# A nanobody against a bacterial sigma factor domain protein

The target, a bacterial RNA polymerase sigma factor 70 region 4 type 2 domain-containing protein: MMVETLQRFIAEELTDRQREAMVAVMFEGMPLEEAARRMDTNRNALYKLLHDARKKLKKRIEAEDLSPGEVLEAIGEG

The starting nanobody: EVQLVESGGGLVKPGGSLRLSCAASGFKGRVLALFWFRQAPGKEREFVSAIARSGRINYADSVKGRFTISRDNAKNSLYLQMNSLRAEDTAVYYCVTLELDGGELRTYWGQGTLVTVSS

This is the structural model for those sequences.
Amino acid sequence: MMVETLQRFIAEELTDRQREAMVAVMFEGMPLEEAARRMDTNRNALYKLLHDARKKLKKRIEAEDLSPGEVLEAIGEG
Amino acid sequence: EVQLVESGGGLVKPGGSLRLSCAASGFKGRVLALFWFRQAPGKEREFVSAIARSGRINYADSVKGRFTISRDNAKNSLYLQMNSLRAEDTAVYYCVTLELDGGELRTYWGQGTLVTVSS
């Protein structure tokens, strides 16, 4: 899976809030409580946002018959 | 203007080593992740390694234990140390970045550096 494909799926499938959460936590490595504070939410709600975002991306990747791939794992699968 | 310039490619015998570099400049936003991709003759481009802004690192299974990705934030540079090289590592190696600027994601590719592993 190419980087442009991940970029496109993030833009097409995720809400602005889901993208914001993914950037803060998965790309930037911000601790969940800090990210929750910055996003004016709580740890549980943020965890749900991230869970739903990952689910949307996995579903889209599978729908296009792609491997979830090293690119997705590089940014989010700890 | 974003520029990615790879260097360090060359001809090396099997079992040898090379260190690739990528000098990056011109970003307006934040670089979220940096990647190495490669393309062998007649094949599609494939993932080699990534390093996220968080410091998380991933490798393709075919290079684990032989290749090491690193970055120097002060110099805005990306590196790939390649050890125990094999003929199947022969490819053009690309530096790739994912940038976030003003809520928009953008992908940039370098022009590539050729690595040839041959007896």
């Amino acid at each position: 899976m190419m980087v442009e494909t991940l970029q496109r799926f993030i833009a097409e499938e995720l809400t602005d809030r889901q993208r914001e959460a993914m950037v803060a936590v998965m790309f930037e490595g911000m601790p969940l409580e800090e990210a929750a504070r910055r996003m004016d939410t709580n740890r549980n709600a943020l965890y749900k946002l991230l869970h739903d975002a990952r689910k949307k991306l996995k579903k889209r990747i599978e729908a296009e018959d792609l491997s979830p791939g090293e690119v997705l794992e590089a940014i989010g699968e700890g | 203007e974003v520029q990615l310039v790879e260097s360090g490619g060359g001809l090396v015998k099997p079992g040898g080593s090379l260190r690739l570099s990528c000098a990056a400049s011109g970003f307006k936003g934040r670089v979220l992740a940096l990647f190495w991709f490669r393309q062998a003759p007649g094949k599609e481009r494939e993932f080699v390694s990534a390093i996220a802004r968080s410091g998380r690192i991933n490798y393709a299974d075919s290079v684990k234990g032989r290749f090491t990705i690193s970055r120097d934030n002060a110099k805005n540079s990306l590196y790939l140390q390649m050890n125990s090289l094999r003929a199947e590592d022969t490819a053009v190696y690309y530096c790739v970045t994912l940038e976030l600027d003003g809520g928009e994601l953008r992908t940039y590719w370098g022009q590539g550096t050729l690595v040839t592993v041959s007896s």

The site is mostly helical. The target's Val3, Val23, Phe27 and Val71 offer hydrophobic surface, while its Glu4, Gln7 and Glu28 offer polar partners. The nanobody meets it with all three CDR loops and part of its framework. Residues are numbered sequentially along each chain, not by an antibody scheme.

Every structure and change in binding here is computed, not measured.

## CDR2 and the surface around target Phe27

What does A52L do to binding?

Predicted binding improves, and the change is kept. In CDR2, Ala52 only grazes target Phe27 and Ala74. Leucine rests against both and reaches Ile75, probably filling a hydrophobic gap. Binder Arg56 also gains hydrogen bonds to the target backbone.

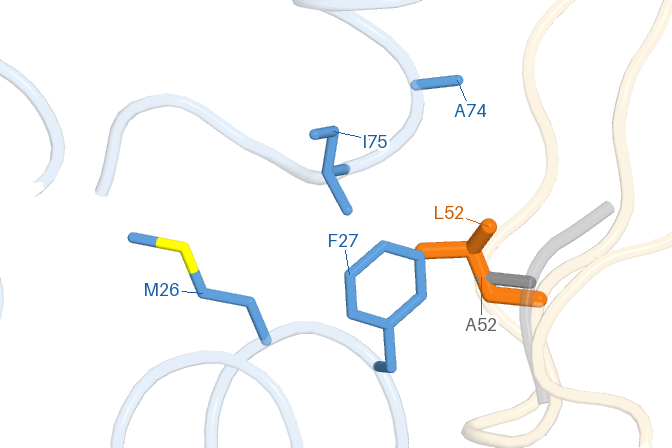
A52L beside target Phe27, Ala74 and Ile75, with the old side chain gray, the new one orange and target residues blue. In every panel, a dashed line is a polar contact in that particular model; the description keeps to bonds found in a majority of the models.

How does A33W/R56S/L105Q rank against the best design so far?

Far below it in predicted binding, with no reliable bound arrangement. Beforehand, binder Ala33 touches target Phe27, Arg56 bonds to the backbone of target Glu73 and Ala74, and Leu105 lies against target Gln7 and Ile10. Crowding, lost reach or added polarity could each be responsible.

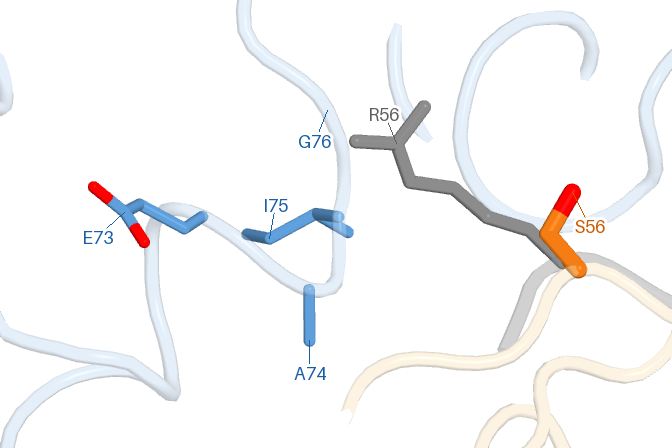
R56S, laid onto the earlier pose, near target Glu73, Ala74 and Gly76.

Does L32V/L98W improve the fit to the target?

No, predicted binding worsens. In CDR3, Trp98 extends leucine's contacts to target Leu6, Ile10 and Ile75. However, the shorter Val32 in CDR1 loses target Val23, and binder Thr107 loses its contact with target Val3 and its backbone bond to Gln7. These losses may outweigh the gain.

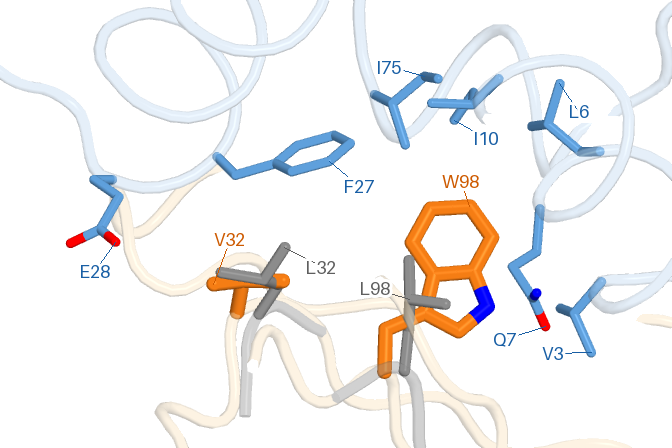
L98W and L32V among target Val3, Leu6, Gln7, Ile10 and Phe27.

What is the effect of L52P/I57T/N58K?

Modelled binding is greatly impaired. Within CDR2, Lys58 gains a salt bridge to target Glu77, and position 57 makes no lasting contact either way. Pro52 gives up most of leucine's packing, and binder Arg56 loses its hydrogen bonds, which the new charge pair apparently cannot offset.

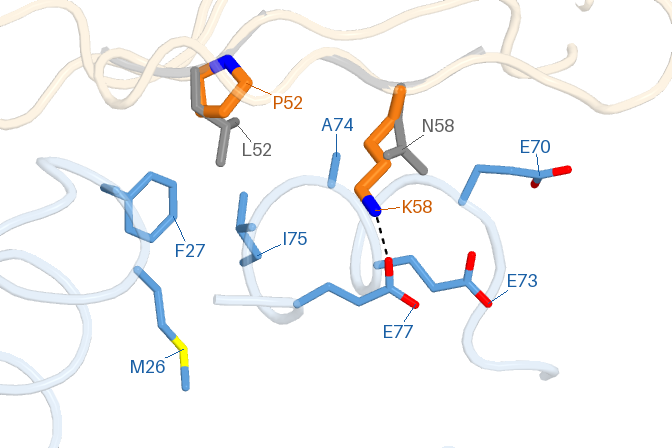
N58K and L52P near target Phe27, Ala74, Ile75 and Glu77.

## CDR3 and the target's helices

Where does R53E/T107W stand against the best design so far?

Far lower, with no dependable complex predicted. Glu53 replaces a CDR2 arginine paired with target Glu28, so repulsion is plausible. Trp107 puts a bulky ring where a small CDR3 threonine hydrogen-bonds to target Gln7. Either change could be the cause.

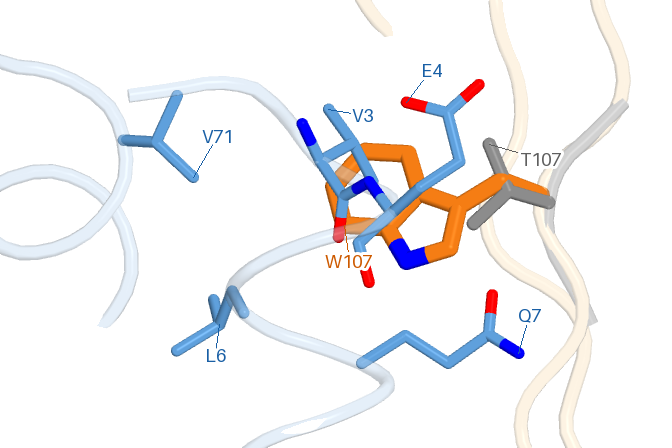
T107W, laid onto the earlier pose, beside target Val3, Glu4 and Gln7.

Does L100Y/E104R make the interface more complementary?

Yes, predicted binding improves, and both CDR3 changes carry forward. Tyr100 keeps leucine's contact with target Val23 and adds Arg19, although binder Arg53 loses its salt bridge. Position 104 has no stable contact before or after. The ring's reach is a likely explanation, but the altered charge may matter too.

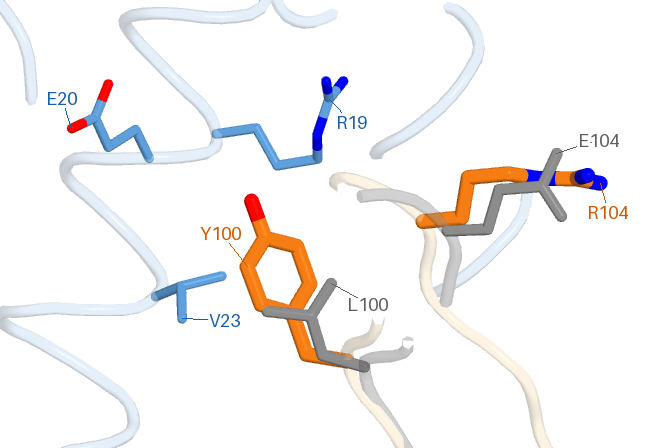
L100Y and E104R with target Arg19, Glu20 and Val23.

How does binding respond to L98Y?

It is predicted to fall sharply, and the nanobody finds no convincing placement. Leu98 sits against target Phe27, and tyrosine's shape or hydroxyl group may suit those hydrophobic surroundings poorly.

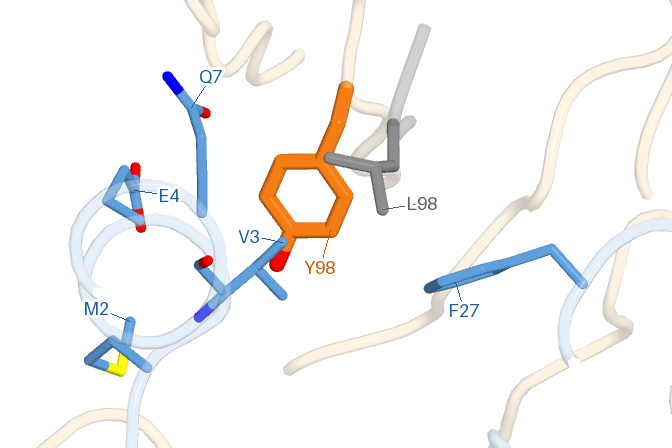
L98Y, laid onto the earlier pose, near target Val3, Gln7 and Phe27.

How does Y100D/T107S compare with the best design so far?

It falls far below in predicted binding. Asp100 loses tyrosine's contact with target Arg19 and scarcely reaches Val23. Ser107 keeps the hydrogen bonds to target Gln7 but, lacking threonine's methyl group, leaves target Val3 and Glu4. Both changes remove nonpolar contact, the probable cost.

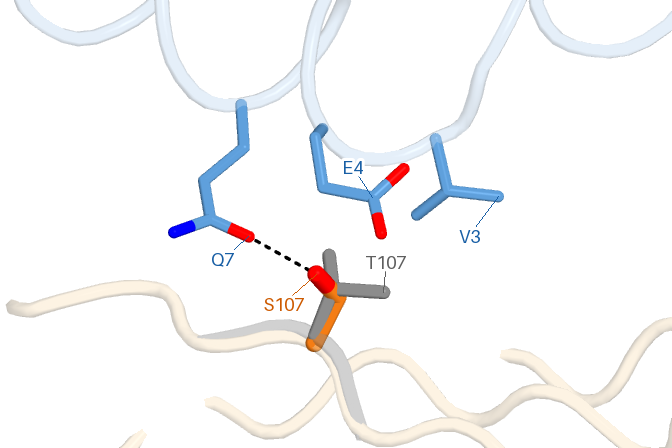
T107S beside target Val3, Glu4 and Gln7.

## The loops around the rim

Does R56P give a better fit?

No, predicted binding is much worse. Arg56 lies against target Gly76, whereas proline only brushes Ala74. Binder Arg53 and Ser54 gain polar contacts, but Phe37 loses target Val71 and Asn58 loses its bond to target Glu70. Proline's rigid backbone may reshape CDR2 unfavorably.

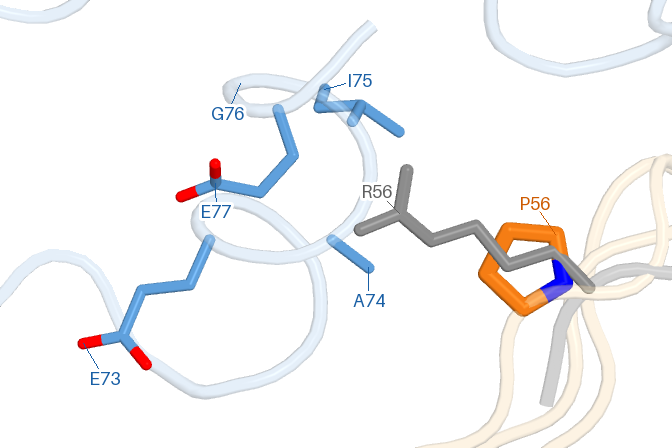
R56P near target Glu73, Ala74 and Gly76.

What happens to binding with F35M/L52H/S54H?

It is expected to weaken greatly, and no trustworthy pose emerges. Beforehand, binder Phe35 covers target Val3 and Val71, Leu52 meets target Phe27, Ala74 and Ile75, and Ser54 bonds backbone to backbone with target Phe27. Methionine removes an aromatic ring, while histidine may be too polar at 52 or too large at 54.

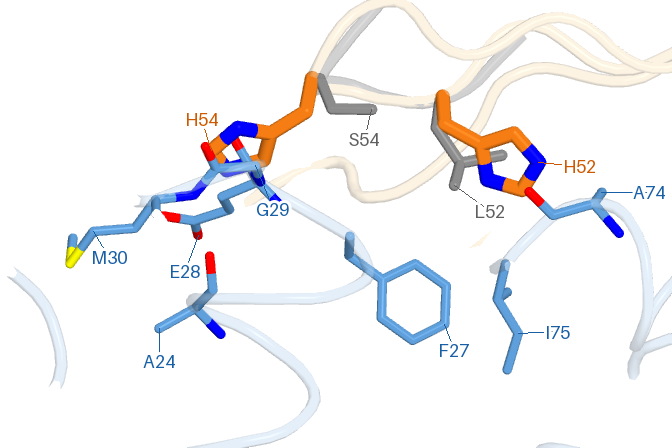
S54H and L52H, laid onto the earlier pose, near target Phe27, Glu28 and Ile75.

Where does L52A/Y100E/G103S rank?

Far beneath the best design so far, with no settled binding mode predicted. Ala52 undoes the first step's gain, and Glu100 removes the ring lying on target Arg19 and Val23. Ser103 replaces a CDR3 glycine whose backbone bonds to that arginine. Their effects cannot be separated.

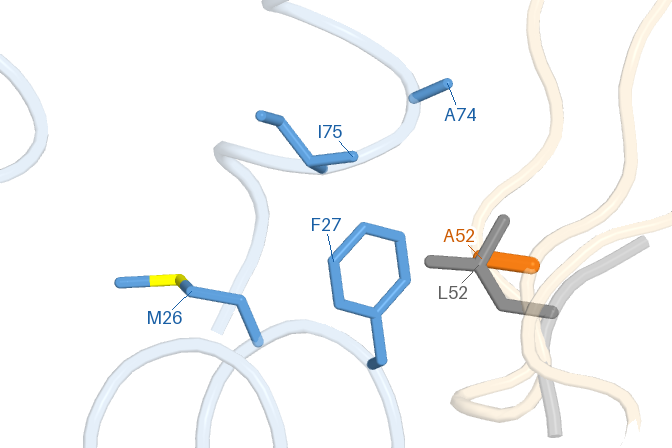
L52A beside target Phe27, Ala74 and Ile75.

Does N58H/G103R improve complementarity?

No, modelled binding worsens greatly. His58 touches target Glu73 and Ala74 but lacks asparagine's hydrogen bond to the Glu70 backbone. Arg103 loses glycine's bond to target Arg19 and brings a like charge toward it. Binder Phe35 and Phe37 also leave target Val71, suggesting a wider shift.

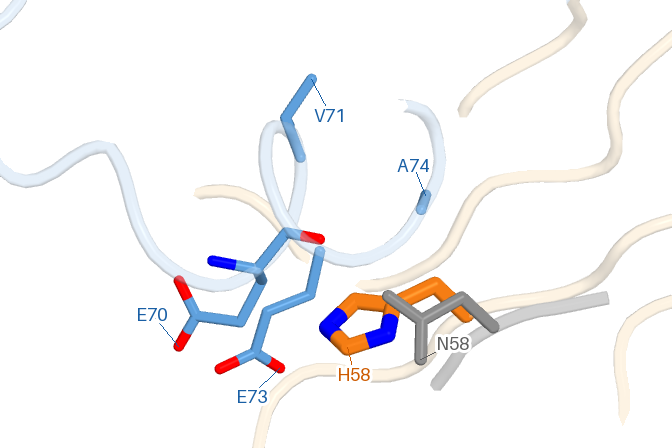
N58H with target Glu70, Val71, Glu73 and Ala74.

What does R30Y/N58E/L98F do to binding?

Predicted binding is severely impaired, leaving the pose uncertain. Tyr30 removes CDR1's salt bridge to target Glu28, Glu58 puts an acid near target Glu70, and Phe98 alters the shape facing target Phe27. Unfavorable charge is one plausible explanation.

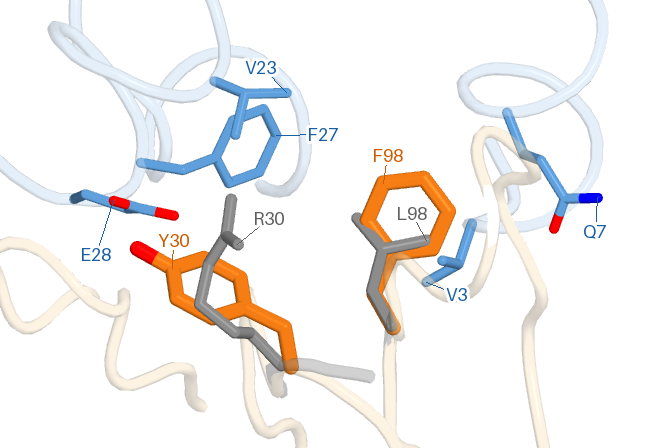
L98F and R30Y, laid onto the earlier pose, near target Val3, Phe27 and Glu28.

## The hydrophobic center and its borders

How does L32V/L98W/G103P rank against the best design so far?

Above it in predicted binding, so all three changes are kept. Where Leu98 touches only target Phe27, Trp98 also reaches Val3, Leu6, Gln7, Ile10, Val71 and Ile75. Val32 loses target Val23. Pro103 keeps the backbone bond to target Arg19 and adds contact with Asp16, while binder Arg53 regains its salt bridge to target Glu28.

L32V/L98W fares worse in the third step, so context evidently matters. Proline may steady CDR3, but Tyr100 and Arg104 are also new since then.

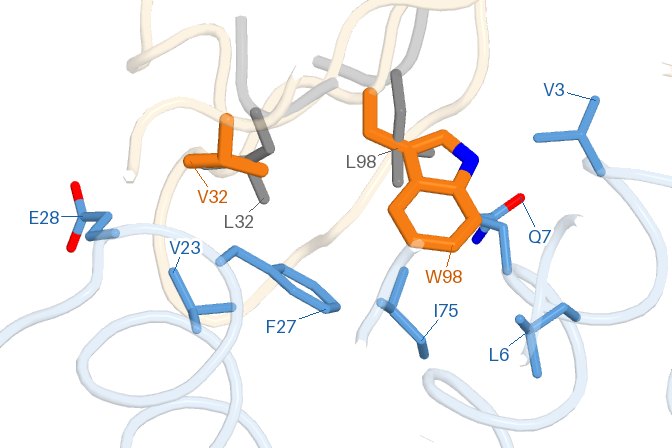
L98W and L32V among target Val3, Leu6, Gln7, Phe27 and Ile75.

Does S54T fit the target better?

No, predicted binding is far worse. Threonine keeps serine's backbone bond to target Phe27 and its contact with Glu28, and adds packing against Phe27 and Gly29. These contacts do not explain the loss.

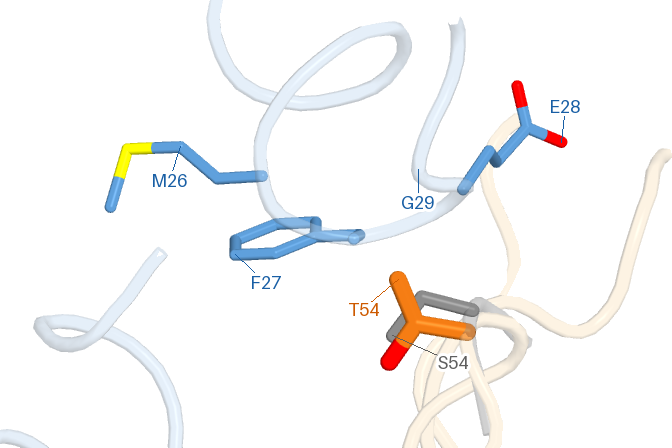
S54T beside target Phe27, Glu28 and Gly29.

What is the effect of L105Y?

Computed binding drops steeply. Tyr105 retains leucine's contacts, reaches target Arg19, Val23 and Phe27, and hydrogen-bonds to the Arg19 backbone. Meanwhile, binder Val32, Val96 and Trp98 lose target Glu28, Val3 and Val71 respectively. The larger ring may gain its place at its neighbors' expense.

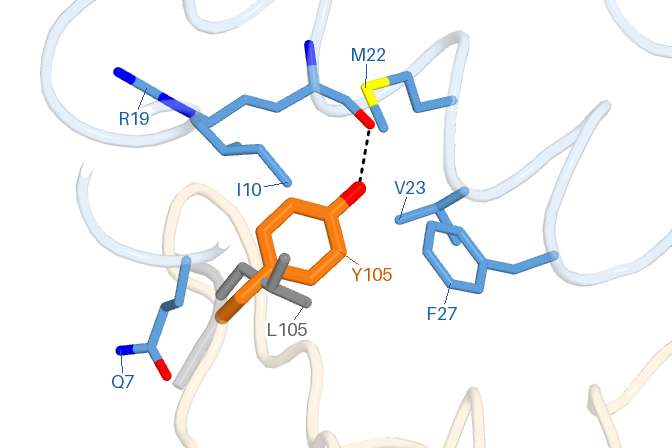
L105Y among target Gln7, Ile10, Arg19, Val23 and Phe27.

Where does W98L/Y100L/P103R stand against the best design so far?

Far below it in predicted binding. Leu98 retains only target Phe27, and Leu100 hardly reaches target Val23. Arg103 forms a salt bridge with target Asp16, but this seems too little to replace the aromatic packing.

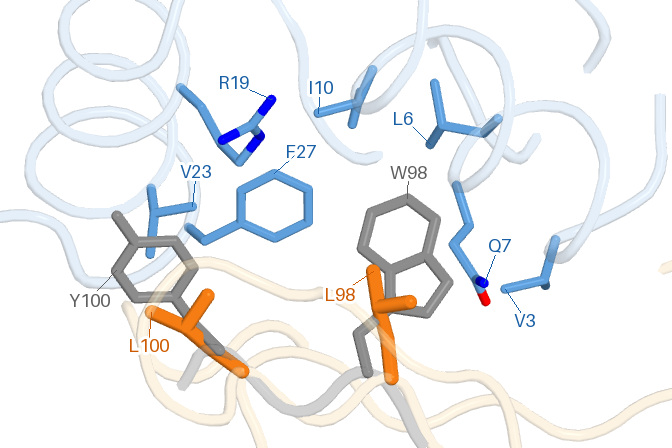
W98L and Y100L near target Val3, Ile10, Arg19, Val23 and Phe27.

Does L52F improve complementarity?

No, predicted binding worsens. Leu52 here touches only target Ile75, and phenylalanine adds Phe27 and Ala74. Yet binder Phe35 and Trp98 lose target Val71, Val96 loses target Val3, and binder Asp61 bonds through its backbone to target Glu70, bringing like charges close. The ring may be too large to let the nanobody seat as before.

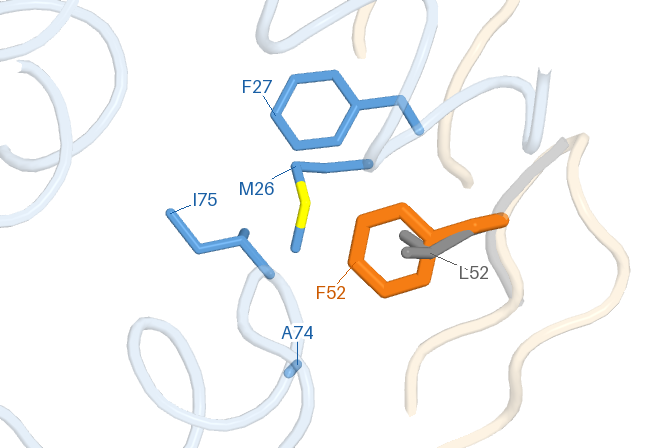
L52F beside target Phe27, Ala74 and Ile75.

## The whole interface

The best design overall carries L32V/A52L/L98W/L100Y/G103P/E104R. It is predicted to bind far better than the start, with a confidently modelled interface.

Its sequence: EVQLVESGGGLVKPGGSLRLSCAASGFKGRVVALFWFRQAPGKEREFVSAILRSGRINYADSVKGRFTISRDNAKNSLYLQMNSLRAEDTAVYYCVTWEYDGPRLRTYWGQGTLVTVSS

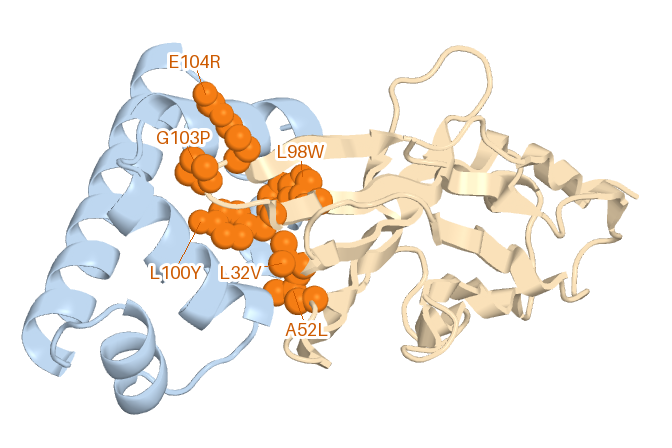
The final complex, with the target pale blue, the binder pale orange and side chains that differ from the start as orange spheres.

What does this target want from a binder?

The predictions favor a closely fitted hydrophobic center. Binder Trp98 spans the surface from target Val3 to Phe27 and Ile75, in a design that also has Val32, Tyr100, Pro103 and Arg104. Leucine suits position 52 better than alanine or phenylalanine. Binder Phe35 and Phe37 cover target Val3 and Val71, while Leu105 meets target Ile10.

Around that center, they favor binder Arg30 and Arg53 facing target Glu28, a small Ser54 against the target backbone, Arg56 near target Glu73 and Ala74, and hydrogen bonds from Thr107 and Trp109 to target Gln7 and Glu4.

Single changes argue against phenylalanine at 52, threonine at 54, proline at 56, and tyrosine at 98 or 105. Acids at 53, 58 or 100 also look unfavorable, though they appear only alongside other changes. Extra contacts at one residue do not ensure better predicted binding, especially when contacts elsewhere are lost.